Student: Which surface of the target does this nanobody cover? The target is subunit IIA of a PTS lactose/cellobiose transporter from Coriobacteriales.

Target sequence: MDEDEISAVAMKVILNAGDARNCLDEATAKLEAFDFDGVEKALEEADQKILLAHNAQTGMIQRQAAGEKFEYSLLLVHAQDTLMTIDAELHLFKRLVPVFKALKAQN

Starting nanobody: EVQLVESGGGQVETGGSLRLSCQASGSILGAYVFAWFRQRPGKEREFVATIILSNGKKTYGSSVKGRFTISRDNAKSTVYLQMNSLKPEDTAVYYCYAFSKFFESWGQGTQVTVSS

Structure prediction before any mutation:
């Protein structure tokens, strides 16, 4: 895989991960209004974007596992960091939703 | 607060040229990569070009390679996209993107319209 192809993969990961972050911003807005159905829909959309980001690099990983040589890419490292950070935000958000539901039910 | 400001967009005929500029303002220090993306009507945002600032290495999307050139003026903290041999399918909003250890930033976009 040449450098142009690696950069295209990295940028597609960055874009899909960024779309997932936008979904998390929407989930936050829904949570501020105690719209828990809206929260769950936004989190599901975020999951879909995270999956697209992972899938964007799957073909590259399969070629590398088959023995194809790839050059080091700082852009790809950044893309992975971005994806994993946003995925961690998503998992944290999901764990906090039941806490907010319980707090709302007491009030 | 880090801001990227694109300029140089406009309308041009098929076969023409435009040069886009992306100027950093604020504290964009030691950026590792600058990139250009574009969003064509009804399409997702797509990769156009990158430049790695430490070694000057450039990469391009397959649809623009050979026609577009990314470059940087370090003294002005500005990145350029020289677009030659423009085609109607190059019509899009063009976005500047940069990241470093401390920040990631997108510009607001500049419209490029290539008429038949």
């Amino acid at each position: 895989m040449d450098e142009d192809e690696i950069s295209a993969v990295a940028m597609k990961v960055i874009l899909n991960a960024g779309d997932a972050r936008n979904c998390l911003d929407e989930a936050t807005a829904k949570l501020e209004a105690f719209d828990f159905d809206g929260v769950e829909k936004a989190l599901e959309e975020a999951d879909q974007k995270i999956l697209l980001a992972h899938n964007a690099q799957t073909g590259m990983i399969q070629r590398q596992a088959a023995g194809e040589k790839f050059e080091y890419s700082l852009l790809l490292v950044h893309a992975q960091d971005t994806l994993m950070t946003i995925d961690a935000e998503l998992h944290l958000f999901k764990r906090l939703v039941p806490v907010f539901k319980a707090l709302k039910a007491q009030n | 607060e880090v801001q990227l400001v694109e300029s140089g967009g406009g309308q041009v005929e098929t076969g023409g040229s435009l040069r886009l500029s992306c100027q950093a303002s604020g504290s964009i220090l030691g950026a590792y990569v600058f990139a250009w993306f574009r969003q064509r009507p009804g399409k997702e945002r797509e990769f156009v070009a990158t430049i790695i600032l430490s070694n000057g290495k450039k990469t391009y999307g397959s649809s623009v390679k050979g026609r577009f050139t990314i470059s940087r003026d370090n003294a002005k903290s500005t990145v350029y996209l020289q677009m030659n041999s423009l085609k109607p399918e190059d019509t899009a909003v063009y976005y500047c993107y940069a990241f470093s250890k401390f920040f990631e930033s997108w510009g607001q976009g500049t419209q490029v319209t290539v008429s038949s």

Tutor: It covers a mostly helical patch, running from the target's acidic E3 and D4, past S7 and A8, to hydrophobic M11 and L15, with L74, L75 and H78 alongside. Numbering is sequential along each chain, with no antibody scheme. All structures and outcomes here are computed predictions, untested by experiment.

On the binder, K57 and T59 in CDR2 join framework Y60 and K65 at the acidic end. Its framework F37, R45, F47 and W106 cover the region around target M11 and L15, while its CDR3 residues Y97 and F99 reach target H78.

Student: Call the best design so far the parent sequence. What happens when the binder takes K57R and T59I?

Tutor: The pair is predicted to diminish binding sharply. In the parent sequence, K57 forms salt bridges with target E3 and E71, and T59 rests against target E3, D4 and S7, hydrogen bonding to S7. Isoleucine has no hydroxyl, which may matter, but the variant has no reliable pose to inspect.

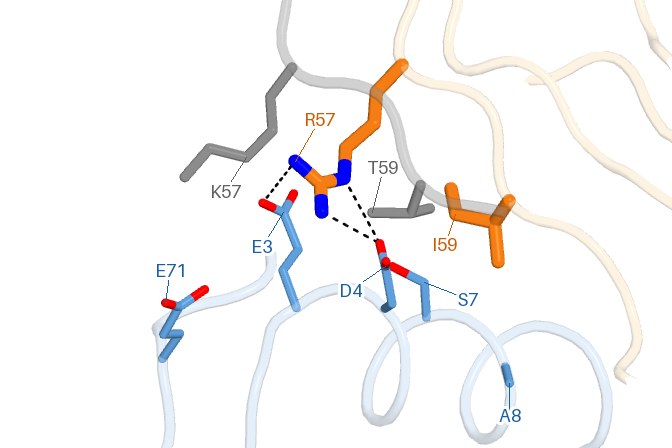
Binder T59I and K57R are shown with old side chains gray, new ones orange, and target E3, D4, S7, A8 and E71 blue. Only one of the repeated predictions is pictured each time, with dashes for its possible hydrogen bonds; the text counts only contacts that most of the models share.

Student: And K57R with F99W?

Tutor: Predicted binding is about unchanged, so the parent sequence stays. Binder R57 keeps the salt bridge to target E3 but loses the one to E71. Binder W99, whose indole carries an NH, gains a hydrogen bond to target H78 but leaves L75, and binder Y32 loses target L74. Gains and losses may cancel.

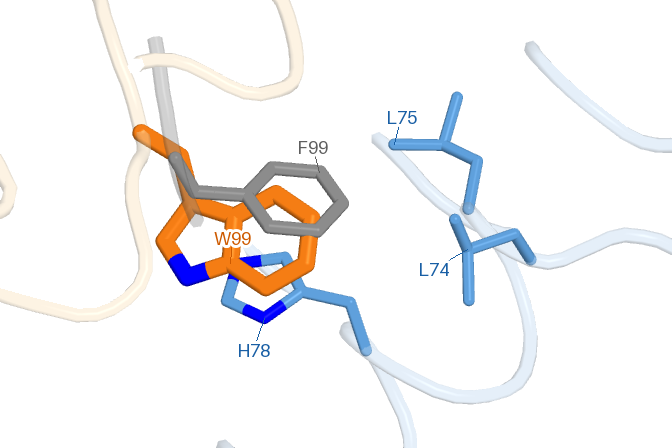
Binder F99W is shown with target L74, L75 and H78.

Student: What about F34M, Y97W, F99W and E104D together?

Tutor: This set is predicted to boost binding, and all four enter the parent sequence. Binder Y97 offers a hydrogen bond to target H78, whereas W97 lies against target M11, I14, L75 and H78. Binder W99 trades target L75 for L74 and hydrogen bonds to H78. Also in CDR3, E104 only grazes target R21 and H78, but the shorter D104 meets H78 with a hydrogen bond.

Binder position 34 in CDR1 makes no lasting contact either way, and binder Y32 and F37 lose target L74 and L15, respectively. Broader hydrophobic coverage plausibly outweighs those losses, though no single substitution can take the credit.

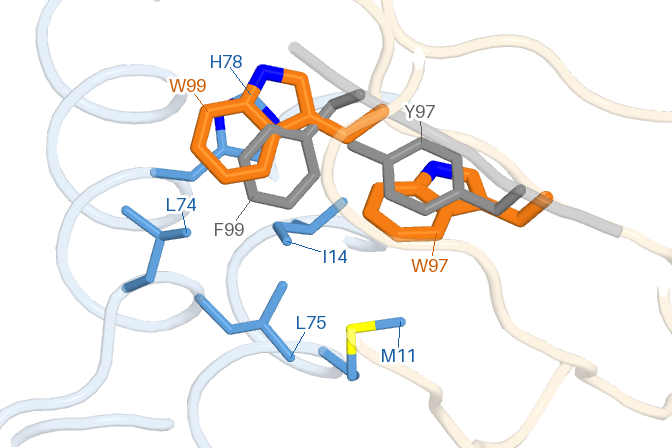
Binder Y97W and F99W appear with target M11, I14, L74, L75 and H78.

Student: How does a variant with K57A, T59V, W99R and D104Y fare?

Tutor: It is expected to hurt badly. It removes the side chains that form a salt bridge to target E3 and hydrogen bonds to target S7 and H78. Disturbing both ends of the patch may be too much, but the new contacts cannot be modelled with confidence.

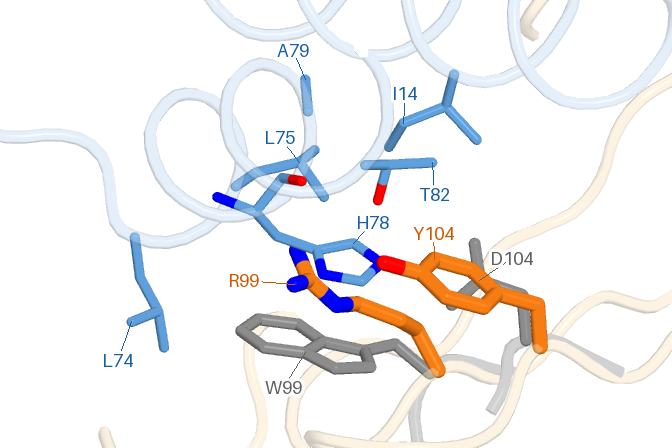
Binder D104Y and W99R are laid onto the earlier pose, beside target I14, L74, L75, H78, A79 and T82.

Student: Suppose the substitutions are T50Y, K57I, T59V and D104T.

Tutor: They are predicted to diminish binding greatly. Binder T50 in CDR2 sits against target M11, where tyrosine may be too bulky. The residues bonding to target E3 and S7 also change, as does one partner of H78. With no dependable pose, these causes cannot be separated.

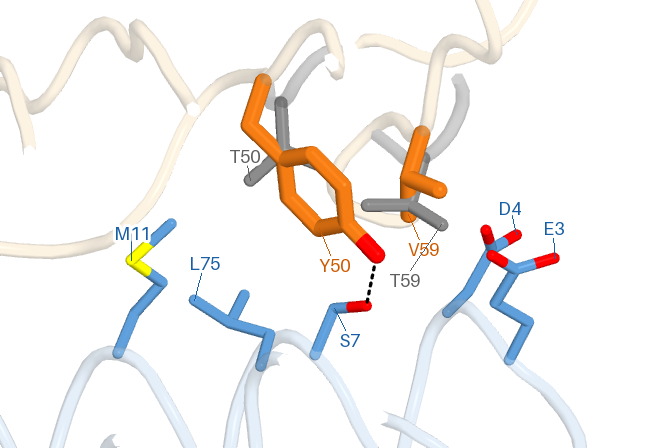
Binder T59V and T50Y are shown with target E3, D4, S7, M11 and L75.

Student: What do I52T and S54A do?

Tutor: They are expected to help, and both are carried forward. Neither CDR2 position touches the target steadily, before or after, although binder F37 regains target L15. An indirect effect on how the binder sits is possible, but the contacts offer no direct explanation.

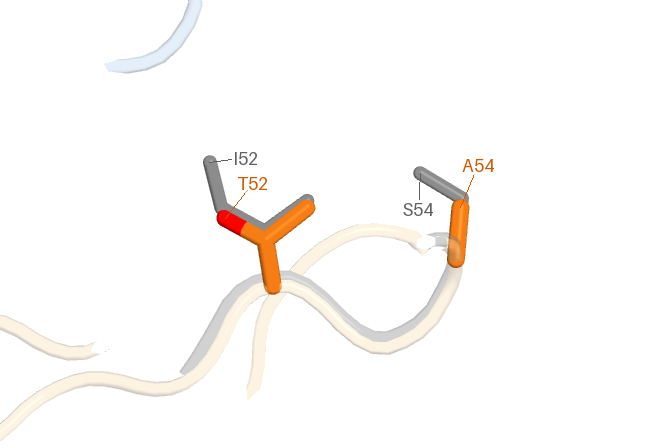
Binder I52T and S54A are shown, with no target residue near enough to draw.

Student: How about I28T with T59N?

Tutor: That variant is expected to hurt. Binder position 28 in CDR1 has no steady contact in either form. Binder N59 keeps threonine's contacts and adds a hydrogen bond to target D4, yet binder F37 loses target L15. An extra hydrogen bond does not guarantee a gain, and here it may come at the cost of packing elsewhere.

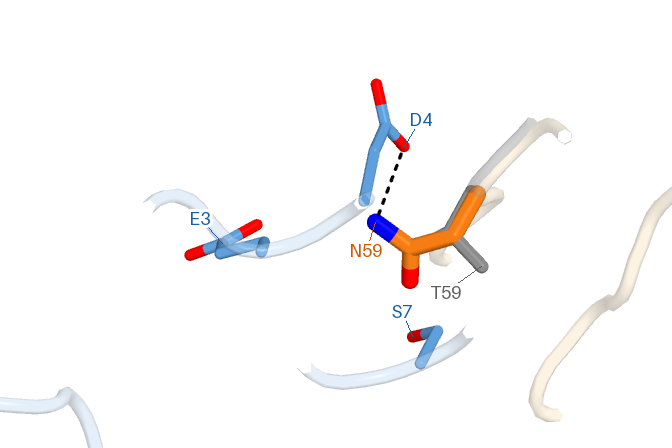
Binder T59N appears beside target E3, D4 and S7.

Student: And V33W with D104L?

Tutor: These are predicted to diminish binding severely. Binder V33 in CDR1 just brushes target L75, so tryptophan might crowd that spot, and leucine cannot reproduce the hydrogen bond from binder D104 to target H78. Both are inferences, since the variant's placement is uncertain.

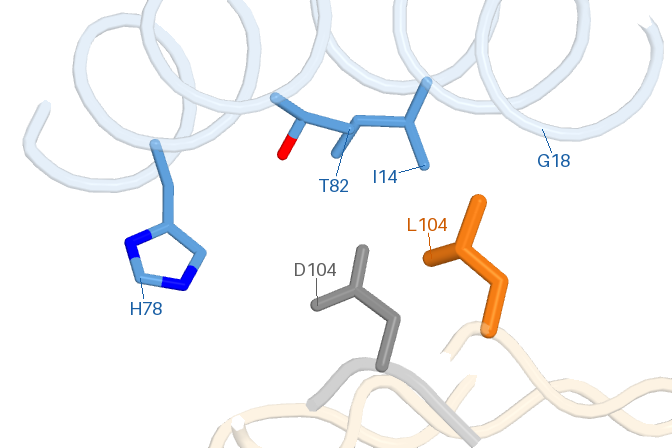
Binder D104L is shown with target I14, G18, H78 and T82.

Student: What comes of A35N, T50L, T59R and D104N?

Tutor: The combination is expected to hurt a great deal. Binder N35 and L50 touch target M11, and R59 forms a salt bridge with target E3 but lacks the hydrogen bond to S7. Binder N104 leaves target H78 and only skims G18 and D19.

The whole pose shifts. Binder V33 and W99 gain target M11 and binder W97 gains target L15, while binder F47, W97 and W99 lose target S7, L75 and L74, respectively. The new contacts apparently cannot make up for the old arrangement.

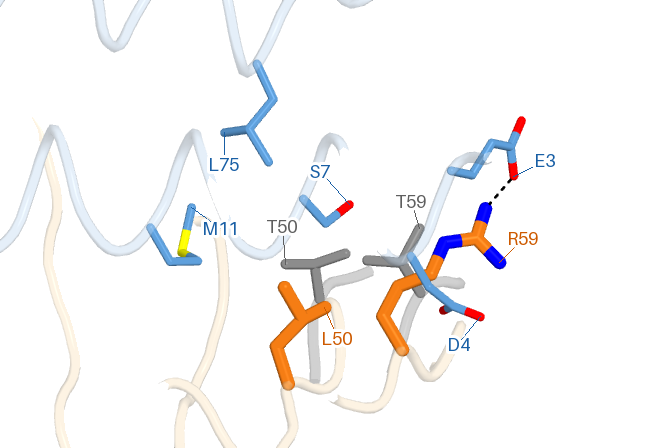
Binder T59R and T50L appear with target E3, D4, S7, M11 and L75.

Student: What about L29S and F103G?

Tutor: This pair is predicted to boost binding and joins the parent sequence. Neither position, in CDR1 and CDR3 respectively, has a steady target contact before or after. Binder D104 even loses its packing against target H78, though the hydrogen bond remains. The contacts do not explain the gain.

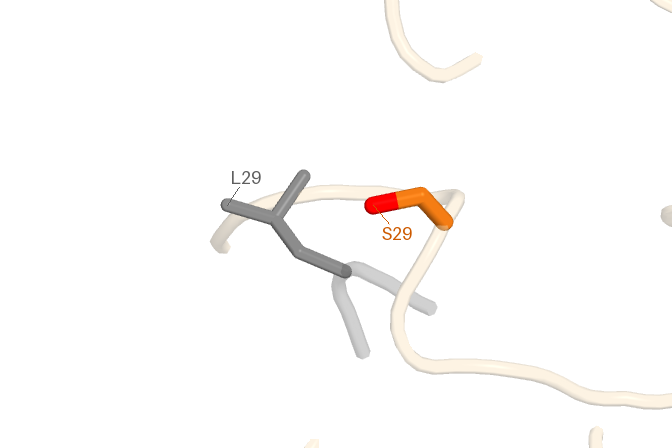
Binder L29S is shown with the old binder laid onto the new pose and no target residue close enough to draw.

Student: How do Y32L and W99L compare with that parent sequence?

Tutor: They are expected to hurt considerably. Binder position 32 has no steady contact with either residue. Binder L99 still touches target H78 but loses the hydrogen bond and the contact with target L74, and binder W97 loses H78 too. Leucine is hydrophobic, but it seems to lack the reach and polar group that suit this spot.

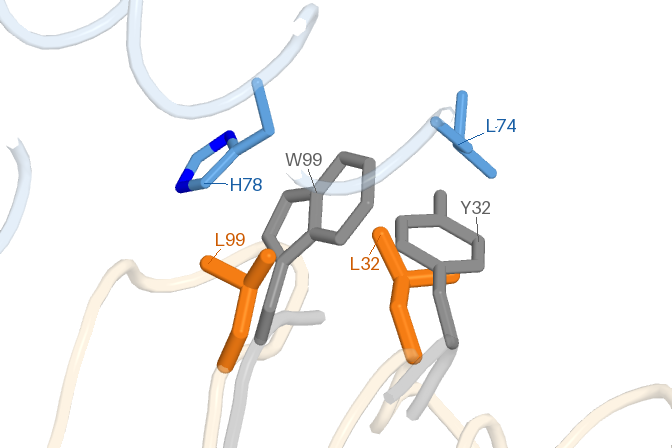
Binder W99L and Y32L are shown with target L74 and H78.

Student: And T50I with D104G?

Tutor: That pairing is predicted to diminish binding steeply. In the parent sequence, T50 lightly touches target S7, M11 and L75, and D104 hydrogen bonds to target H78. Isoleucine adds bulk and glycine removes the bonding side chain. Either could matter, and no trustworthy pose emerges to decide.

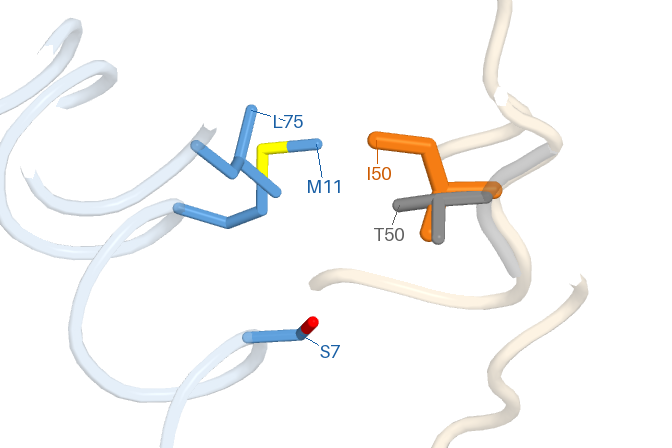
Binder T50I is laid onto the earlier pose, near target S7, M11 and L75.

Student: What if the variant carries W97Y and K101G?

Tutor: It is expected to hurt. Binder Y97 keeps target M11 and I14 but loses L75 and H78, while CDR3 position 101 makes no steady contact either way. The smaller ring appears unable to span both parts of the patch.

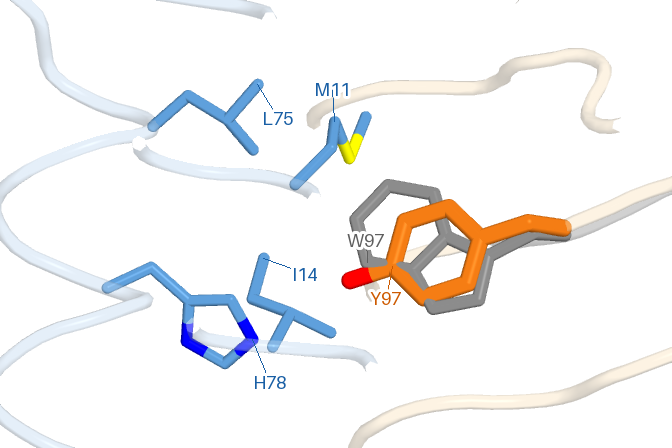
Binder W97Y appears with target M11, I14, L75 and H78.

Student: And W97Y alongside A54S, K58Q and F102Y?

Tutor: This is also predicted to diminish binding. Binder positions 54, 58 and 102 have no steady contacts, old or new. Binder Y97 again loses target L75 and H78, although binder W99 picks up L75. The same loss in different company points toward position 97, without isolating it.

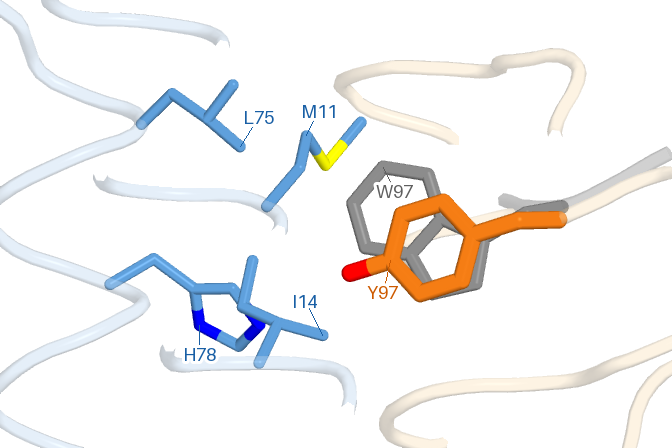
Binder W97Y is drawn beside target M11, I14, L75 and H78.

Student: What is the effect of A35F and T59H?

Tutor: They are expected to hurt substantially. Binder A35 in CDR1 only grazes target M11, and T59 nestles against target E3, D4 and S7. Rings may not fit where these small side chains sit, but no convincing pose is available to confirm that.

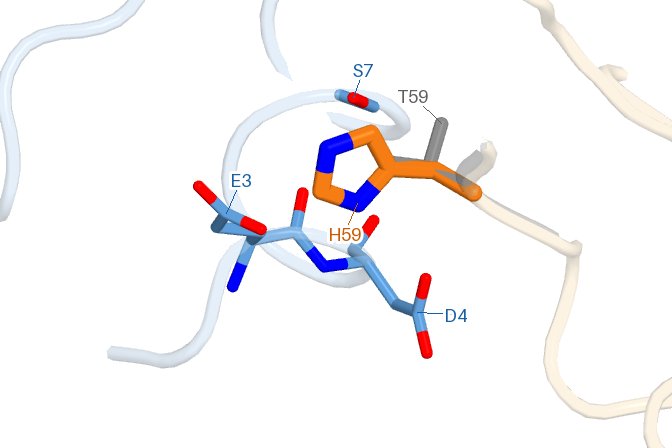
Binder T59H is laid onto the earlier pose, with target E3, D4 and S7.

Student: How about K57R with T59M?

Tutor: The two are predicted to diminish binding markedly. Binder R57 keeps the salt bridge to target E3 and adds packing there. Binder M59 loses target D4 and the hydrogen bond to S7, and binder W97 loses target L75. Since K57R is tolerated alongside F99W, T59M is the likelier cause.

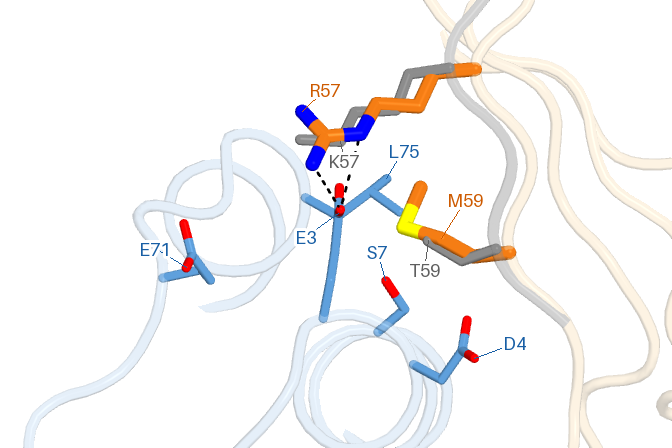
Binder T59M and K57R are shown with target E3, D4, S7, E71 and L75.

Student: Which design is best overall?

Tutor: The one carrying L29S, F34M, I52T, S54A, Y97W, F99W, F103G and E104D. It is predicted to bind far better than the start, with a confidently modelled interface.

Final nanobody: EVQLVESGGGQVETGGSLRLSCQASGSISGAYVMAWFRQRPGKEREFVATITLANGKKTYGSSVKGRFTISRDNAKSTVYLQMNSLKPEDTAVYYCWAWSKFGDSWGQGTQVTVSS

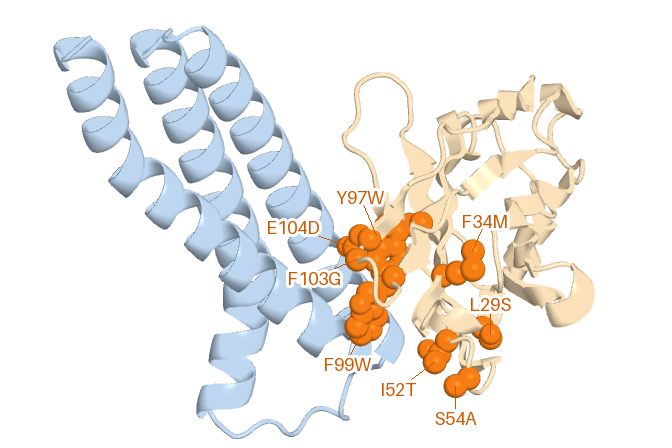
The whole final complex shows the target in pale blue, the binder in pale orange, and side chains that differ from the start as orange spheres.

Student: So what does this target want from a binder?

Tutor: The predictions favor large aromatic side chains at binder 97 and 99, with W97 spanning target M11, I14, L75 and H78, and W99 covering target L74 and hydrogen bonding to H78. They also favor a short acidic side chain, binder D104, as another partner for that histidine.

At the acidic end, they favor the binder's small, hydroxyl-bearing T59 against target S7, with positive charges at binder 57 and 65 facing target E3 and D4. The backbone of binder Y60 also bonds to target D4, and binder F37, R45, F47 and W106 cover the region around target M11 and L15, although no variant tests these framework positions.

The predictions argue against shrinking either CDR3 tryptophan, replacing binder T59 or D104, or enlarging binder positions 33, 35 and 50. Those cautions all come from combined substitutions, so they mark patterns rather than isolated effects. Loop positions with no steady target contact are worth varying, since predicted gains can arise there too.